# Designing a minibinder for a DUF35 domain-containing protein

Target, a DUF35 domain-containing protein from Actinomycetota: MTGPASHPPWCDLSRCGVAPDRPTGTHCSRLVVLGPYPPSTVVAEVSVAQGPPVPGYPWSGRPFVAVALGDGEGEDELCLTPLPVAMASGLGRVLIGFAREVEQ

Starting binder: SHEWMLPILLALAADVPYSNVEQLKFRLHFIRGFRMSAEAAGDKKHVRLADSYFDEAKRKYRKRKAAQ

Modelled complex:
């Protein structure tokens, strides 16, 4: 049961930007942080987000996987690339495949 | 192109007054990604827009983080 504003099932209410008084905000999931794996300082911060639909922008209003990558030693040094869900799924499979090739 | 990201950027910018520290951090990361894509596309207008939004969001982020 969601509160007065409807939230997707993946939404993390403590991080979400949508409330009854702000229905045009952005829904956000919990954040998953990967890394760093020393000696690399690279970190990935991964979540799902969904903004309001906007006429004339076909991808607006659709959920996307937010992948932020970069140097984790700074607080705001990551670059976030939004991925459509199909791209995120495919990228995950490819990343696993190449990691396995290197380990052989 | 970077233009598909524009409505998301505008929505995030409109919501800054109501955002907590973690939401502001997400916005900073998004603006960096948008700026990188706009720069790659040669869109100097959107690069300047991204810089303006970044400066405002970073100021708010630092304030709210310091207040924690």
């Amino acid at each position: 049961m969601t509160g007065p504003a409807s939230h997707p099932p993946w939404c993390d209410l403590s991080r979400c930007g949508v409330a009854p008084d702000r229905p045009t905000g952005t829904h956000c999931s919990r954040l998953v942080v990967l890394g760093p794996y020393p000696p690399s300082t690279v970190v990935a911060e991964v979540s799902v987000a969904q903004g309001p639909p906007v006429p004339g922008y076909p991808w607006s209003g659709r959920p996307f996987v937010a992948v932020a990558l970069g140097d984790g030693e700074g607080e705001d040094e990551l670059c976030l690339t939004p991925l459509p869900v199909a791209m995120a799924s495919g990228l995950g499979r490819v990343l696993i495949g190449f990691a396995r090739e290197v380990e052989q | 192109s970077h233009e598909w990201m524009l409505p998301i950027l505008l929505a995030l910018a409109a919501d800054v007054p109501y955002s907590n520290v973690e939401q502001l951090k997400f916005r900073l990361h998004f603006i960096r990604g948008f700026r990188m894509s706009a720069e790659a596309a040669g869109d100097k207008k959107h690069v300047r827009l991204a810089d303006s939004y970044f400066d405002e969001a970073k100021r708010k982020y630092r304030k709210r983080k310091a207040a924690q």

All structures and binding outcomes here are computer predictions, not measurements.

## Round 1

Problem: Suppose S19M is introduced into a binder loop, where S19 makes no lasting target contact. What happens to binding?

Solution: It probably weakens, so the start remains the current lead. The variant cannot be placed reliably on the target, and no lost contact at this position explains why.

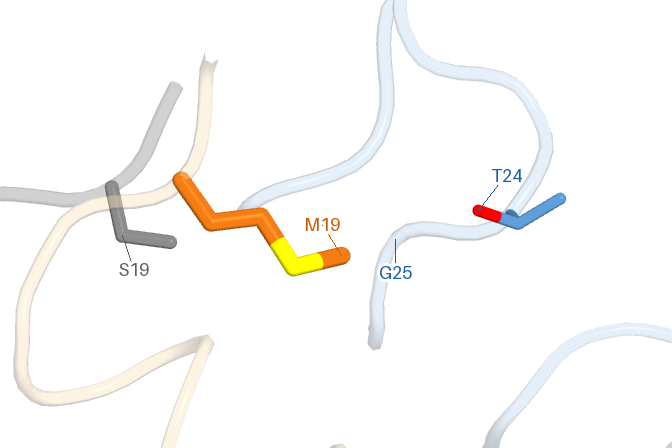
S19M near target T24 and G25, with the old side chain gray, the new one orange and target residues blue. Dashes in these pictures mark polar contacts in a single prediction; the text goes by what most predictions agree on, which may be fewer bonds.

## Round 2

Problem: Evaluate W4L/K65R: better binder, worse or equivalent? Binder W4 rests against target W59 and P82, while K65 forms a salt bridge with target E75.

Solution: A far worse binder is predicted, with no dependable pose. Arginine keeps the charge, so losing the broad tryptophan ring seems the likelier cause, though neither mutation is tested alone.

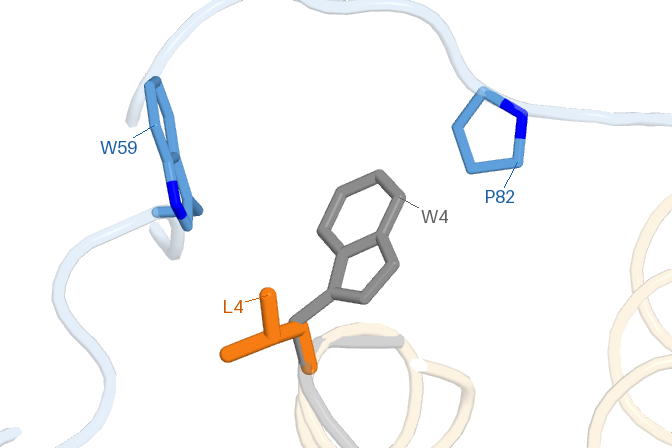
W4L overlaid on the lead's pose, beside target W59 and P82.

## Round 3

Problem: What's R32I likely to do to binding? Binder R32, in helix 2, hydrogen-bonds to the target's D76 backbone and touches its E77 and C79.

Solution: Likely diminish it greatly. No convincing complex emerges, presumably because short, nonpolar isoleucine offers this acidic loop neither positive charge nor a side-chain hydrogen bond.

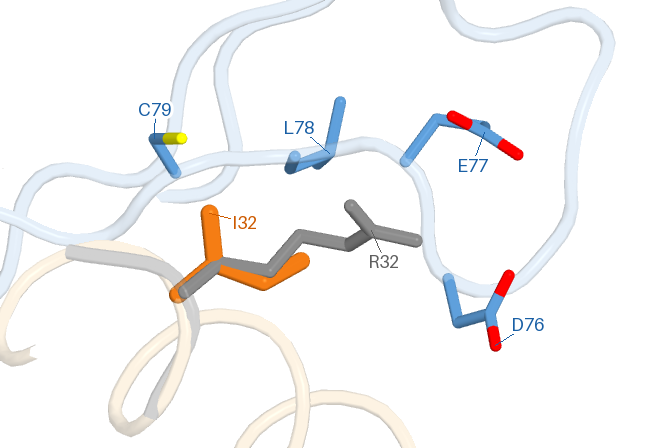
R32I overlaid on the lead's pose, beside target D76 through C79.

## Round 4

Problem: Does L12M/H29R help or harm binding? Binder L12 grazes target T26. H29 lies against target A68, D76, L78 and L80, with a backbone-to-backbone hydrogen bond to L80.

Solution: It is predicted to harm. M12 brushes target T26 and F64. R29 retains the target L78 and L80 interactions and bridges to E45, but leaves A68 and D76; binder L28 also loses target D76. Compact histidine may fit better, although L12M could contribute.

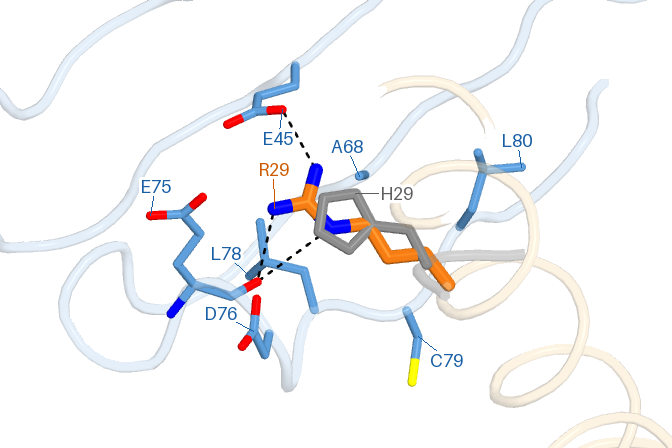
H29R among target E45, A68, D76, L78 and L80.

## Round 5

Problem: Suppose P7K/K65Y is introduced. Binder P7 nestles against target V54, Y57 and S60, and K65 pairs with target E75. What happens to binding?

Solution: It probably weakens sharply, and the pose becomes uncertain. Lysine brings charge to a largely nonpolar patch, while tyrosine cannot form the salt bridge; either could be responsible.

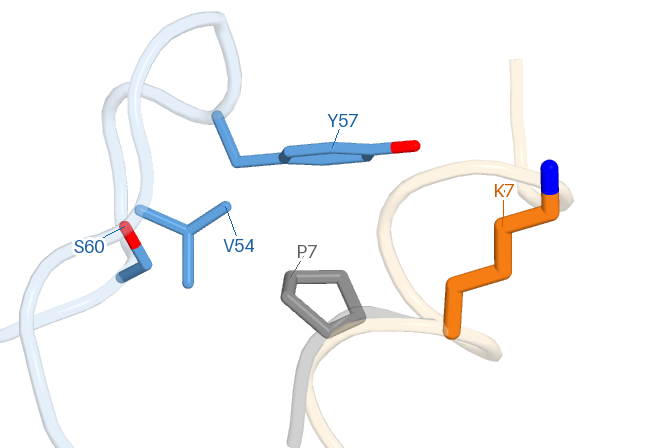
P7K overlaid on the lead's pose, beside target V54, Y57 and S60.

## Round 6

Problem: Evaluate I8A/F30H: better, worse or equivalent? Binder I8 touches target F64, and F30 covers target L80 and P82.

Solution: A worse binder is predicted, in a different pose. A8 skims target V54 and P55, and H30 hydrogen-bonds to target T26. Together, the smaller and more polar replacements probably loosen the hydrophobic grip on the target's strands.

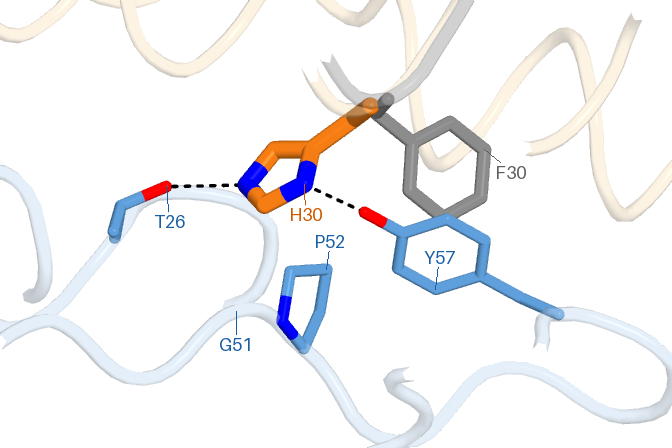
F30H with the old binder overlaid on the new pose, near target T26, G51, P52 and Y57.

## Round 7

Problem: What's M5K/H29W likely to do to binding? Binder M5 touches target P82, while H29 sits among target A68, D76, L78 and L80.

Solution: Likely diminish it severely, leaving no trustworthy pose. Tryptophan, like arginine, may be too large at position 29, or lysine may spoil a nonpolar contact.

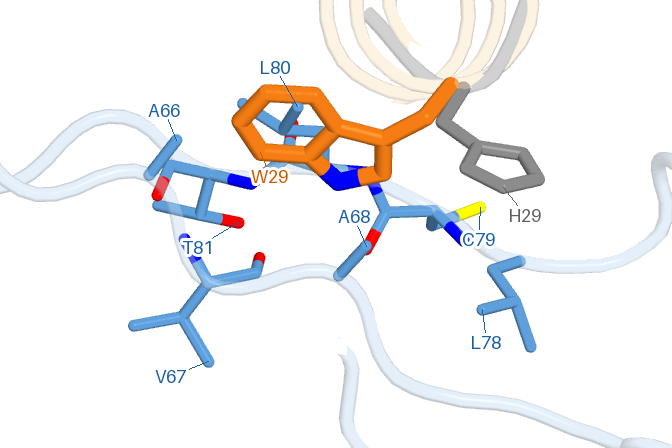
H29W overlaid on the lead's pose, near target A66, A68, L78 and L80.

## Round 8

Problem: Does D55A/K63A help or harm binding? Both binder residues lie in helix 3, without persistent target contacts.

Solution: It is predicted to help, and becomes the current lead. Neither alanine engages the target. Elsewhere, binder D15 and E22 gain salt bridges to target R22 and R15, respectively; P7 reaches target W59, and H29 loses target A68. Alanine favors helices, so the benefit may be indirect stabilization by either mutation or both.

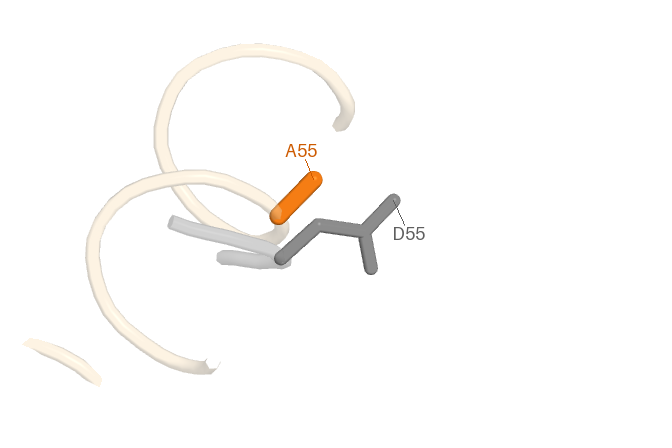
D55A, with no target residue near enough to show.

## Round 9

Problem: Suppose A13M/S19M is added to this lead. Neither binder A13, in helix 1, nor S19 consistently touches the target. What happens to binding?

Solution: It probably weakens greatly. The pose changes, yet neither methionine finds a stable partner. Their contacts offer no explanation, though round 1 casts suspicion on S19M.

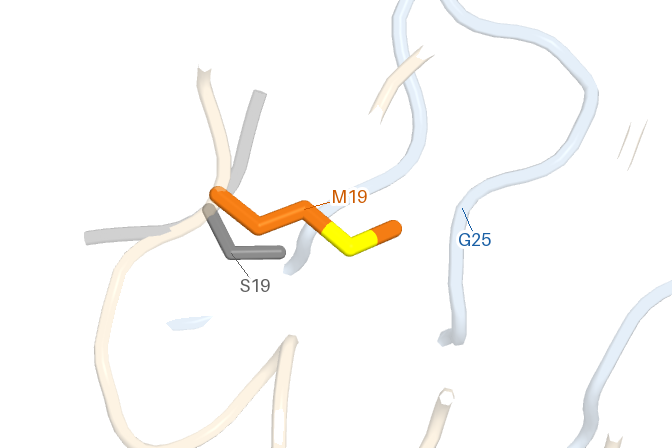
S19M near target G25.

## Round 10

Problem: Evaluate Y18W/Q23I: better, worse or equivalent? Binder Y18 leans on target R22, and Q23 hydrogen-bonds to the target backbone at R15 and C16.

Solution: A worse binder is expected. W18 loses target R22, while I23 touches target R15, C16, G17 and C28 without hydrogen bonding. Binder K25 trades target E75 for E45 and F26 gains target A49 and F64, but H29's contact and R32's salt bridge with target D76 disappear. The lost polar interactions may outweigh the added packing.

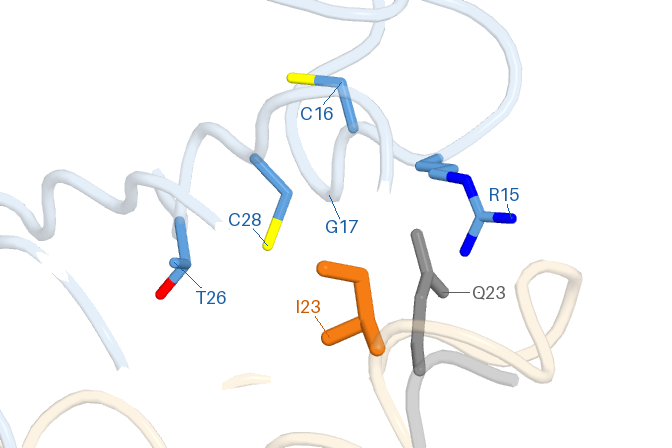
Q23I beside target R15, C16, G17 and C28.

## Round 11

Problem: What's E3V likely to do to binding? Binder E3, early in helix 1, only grazes target W59.

Solution: Likely diminish it greatly. The binder sits differently, and V3 has no lasting target contact. So faint an original contact hardly explains this; valine's poorer helix-forming tendency might matter.

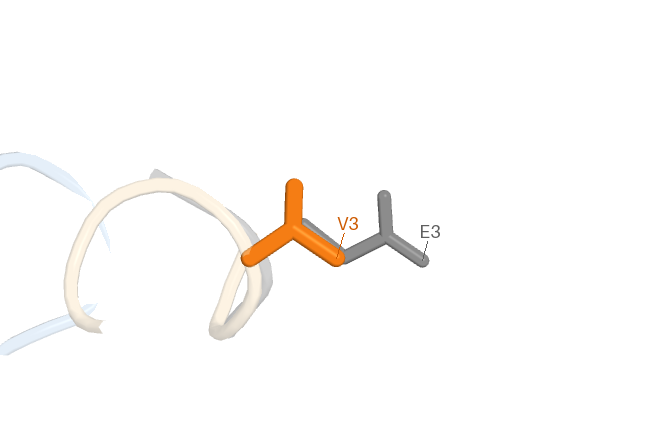
E3V with the old binder overlaid on the new pose and no target residue near enough to show.

## Round 12

Problem: Does W4Y/R27V help or harm binding? Binder W4 now lies against target W59, P82 and P84, while R27, in helix 2, has no regular target partner.

Solution: It likely helps, and both mutations join the current lead. Y4 rests on target P82 and hydrogen-bonds to its backbone; V27 stays unengaged. Binder F26, H29 and R32 gain packing with target F64, A68 and D76, respectively, while P7 loses target W59. Unlike leucine, tyrosine offers both a ring and a polar group, which may suit this site, though R27V could share the credit.

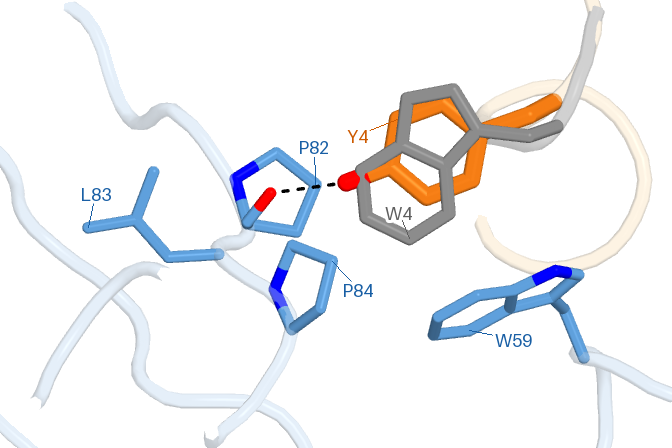
W4Y beside target W59, P82, L83 and P84.

## Round 13

Problem: Suppose A13M alone is added, at a binder position lacking steady target contact. What happens to binding?

Solution: It likely improves, and the mutation is kept. M13 remains off the interface, and binder H29, K58 and Y61 lose packing against target A68, D76 and E75, respectively, so contacts do not explain the gain. This further implicates S19M in round 9, although the lead has since changed.

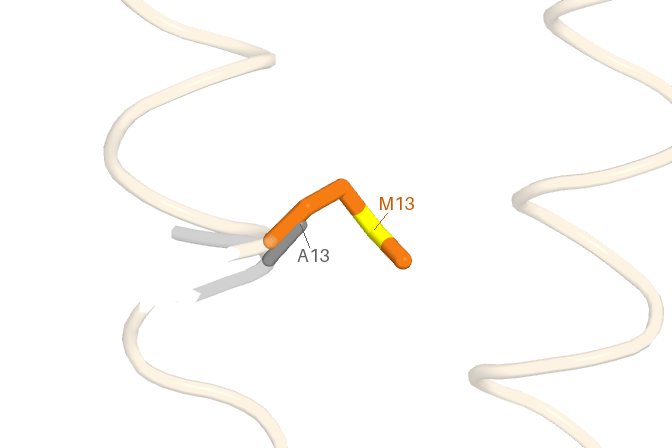
A13M, with no target residue close enough to draw.

## Round 14

Problem: Evaluate M36G: better, worse or equivalent? Binder M36, in helix 2, touches target C79.

Solution: Predicted binding is roughly equivalent, and the current lead keeps M36. Glycine gives up the contact, suggesting that it contributes little.

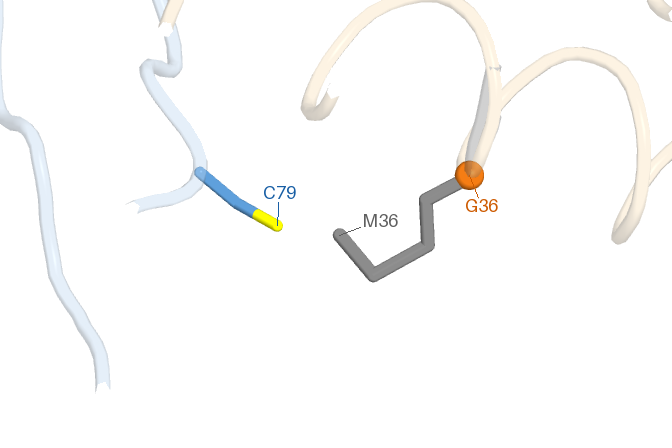
M36G beside target C79.

## Round 15

Problem: What's F26R likely to do to binding? Binder F26 sits on target strand residues A49, F64, A66 and L80.

Solution: Likely diminish it drastically. No reliable pose is found, probably because this hydrophobic patch suits an aromatic ring and cannot compensate for burying a charge.

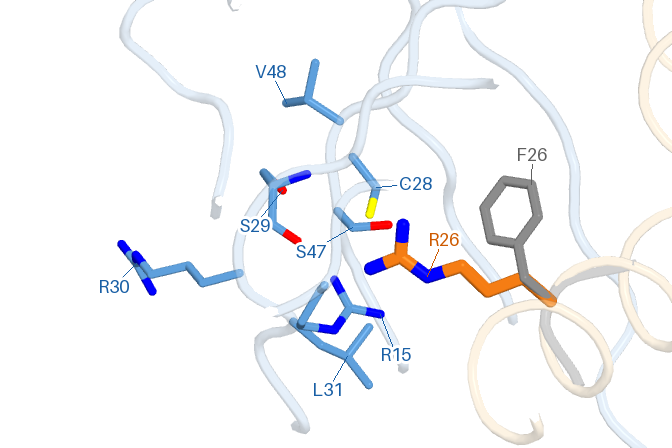
F26R overlaid on the lead's pose, near target R15, C28, S29, R30 and S47.

## Round 16

Problem: Does K25Y/R32H help or harm binding? Binder K25 touches target E75 and hydrogen-bonds to its backbone. R32 contacts target D76, E77 and C79, holding D76 through a salt bridge and a hydrogen bond to its backbone.

Solution: It is predicted to do substantial harm. Y25 instead touches and hydrogen-bonds to target E45. H32 keeps target E77 and C79 and bonds to the L78 backbone, but loses D76. Removing positive charges beside this acidic loop is a plausible cause, consistent with R32I.

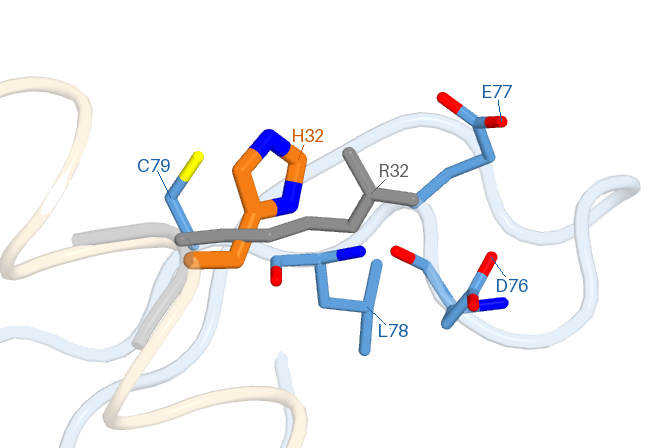
R32H beside target D76 through C79.

## What the predictions favor

The best design comes from round 13 and carries W4Y/A13M/R27V/D55A/K63A. It is predicted to bind far better than the start, with a confidently modelled interface.

Its sequence: SHEYMLPILLALMADVPYSNVEQLKFVLHFIRGFRMSAEAAGDKKHVRLADSYFAEAKRKYRARKAAQ

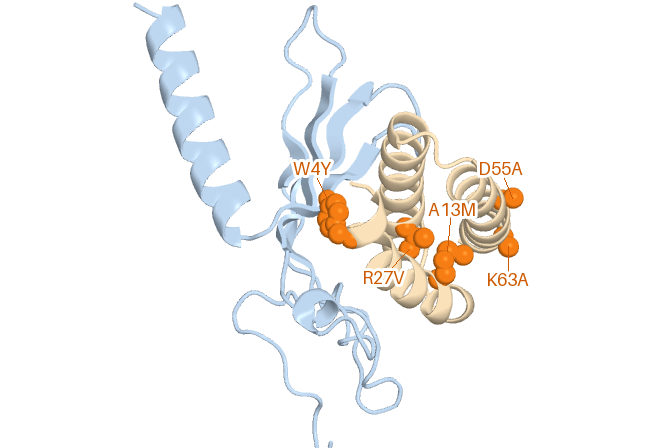
The final complex, with the target pale blue, the binder pale orange and side chains that differ from the start as orange spheres.

The predictions favor hydrophobic coverage of the target's strands. Binder F26 covers target A49, F64, A66 and L80, supported by nonpolar M5, I8 and F30, while P7 meets the neighboring V54 and Y57 of the target. Binder position 4 appears to prefer an aromatic that can hydrogen-bond, and position 29 a compact histidine, its backbone paired with target L80.

Around this core, they favor complementary polar groups: binder R32, with K25, K58 and K65, facing target E75 and D76, and binder D15, E22 and Q23 facing target R22 and R15. Away from the interface, the favored designs carry M13, V27, A55 and A63, while the M36 contact looks dispensable.

They argue against arginine at binder position 26, losing arginine at 32, and probably extra bulk at 29. They also disfavor E3V and S19M, so a position with little target contact is not necessarily free to change.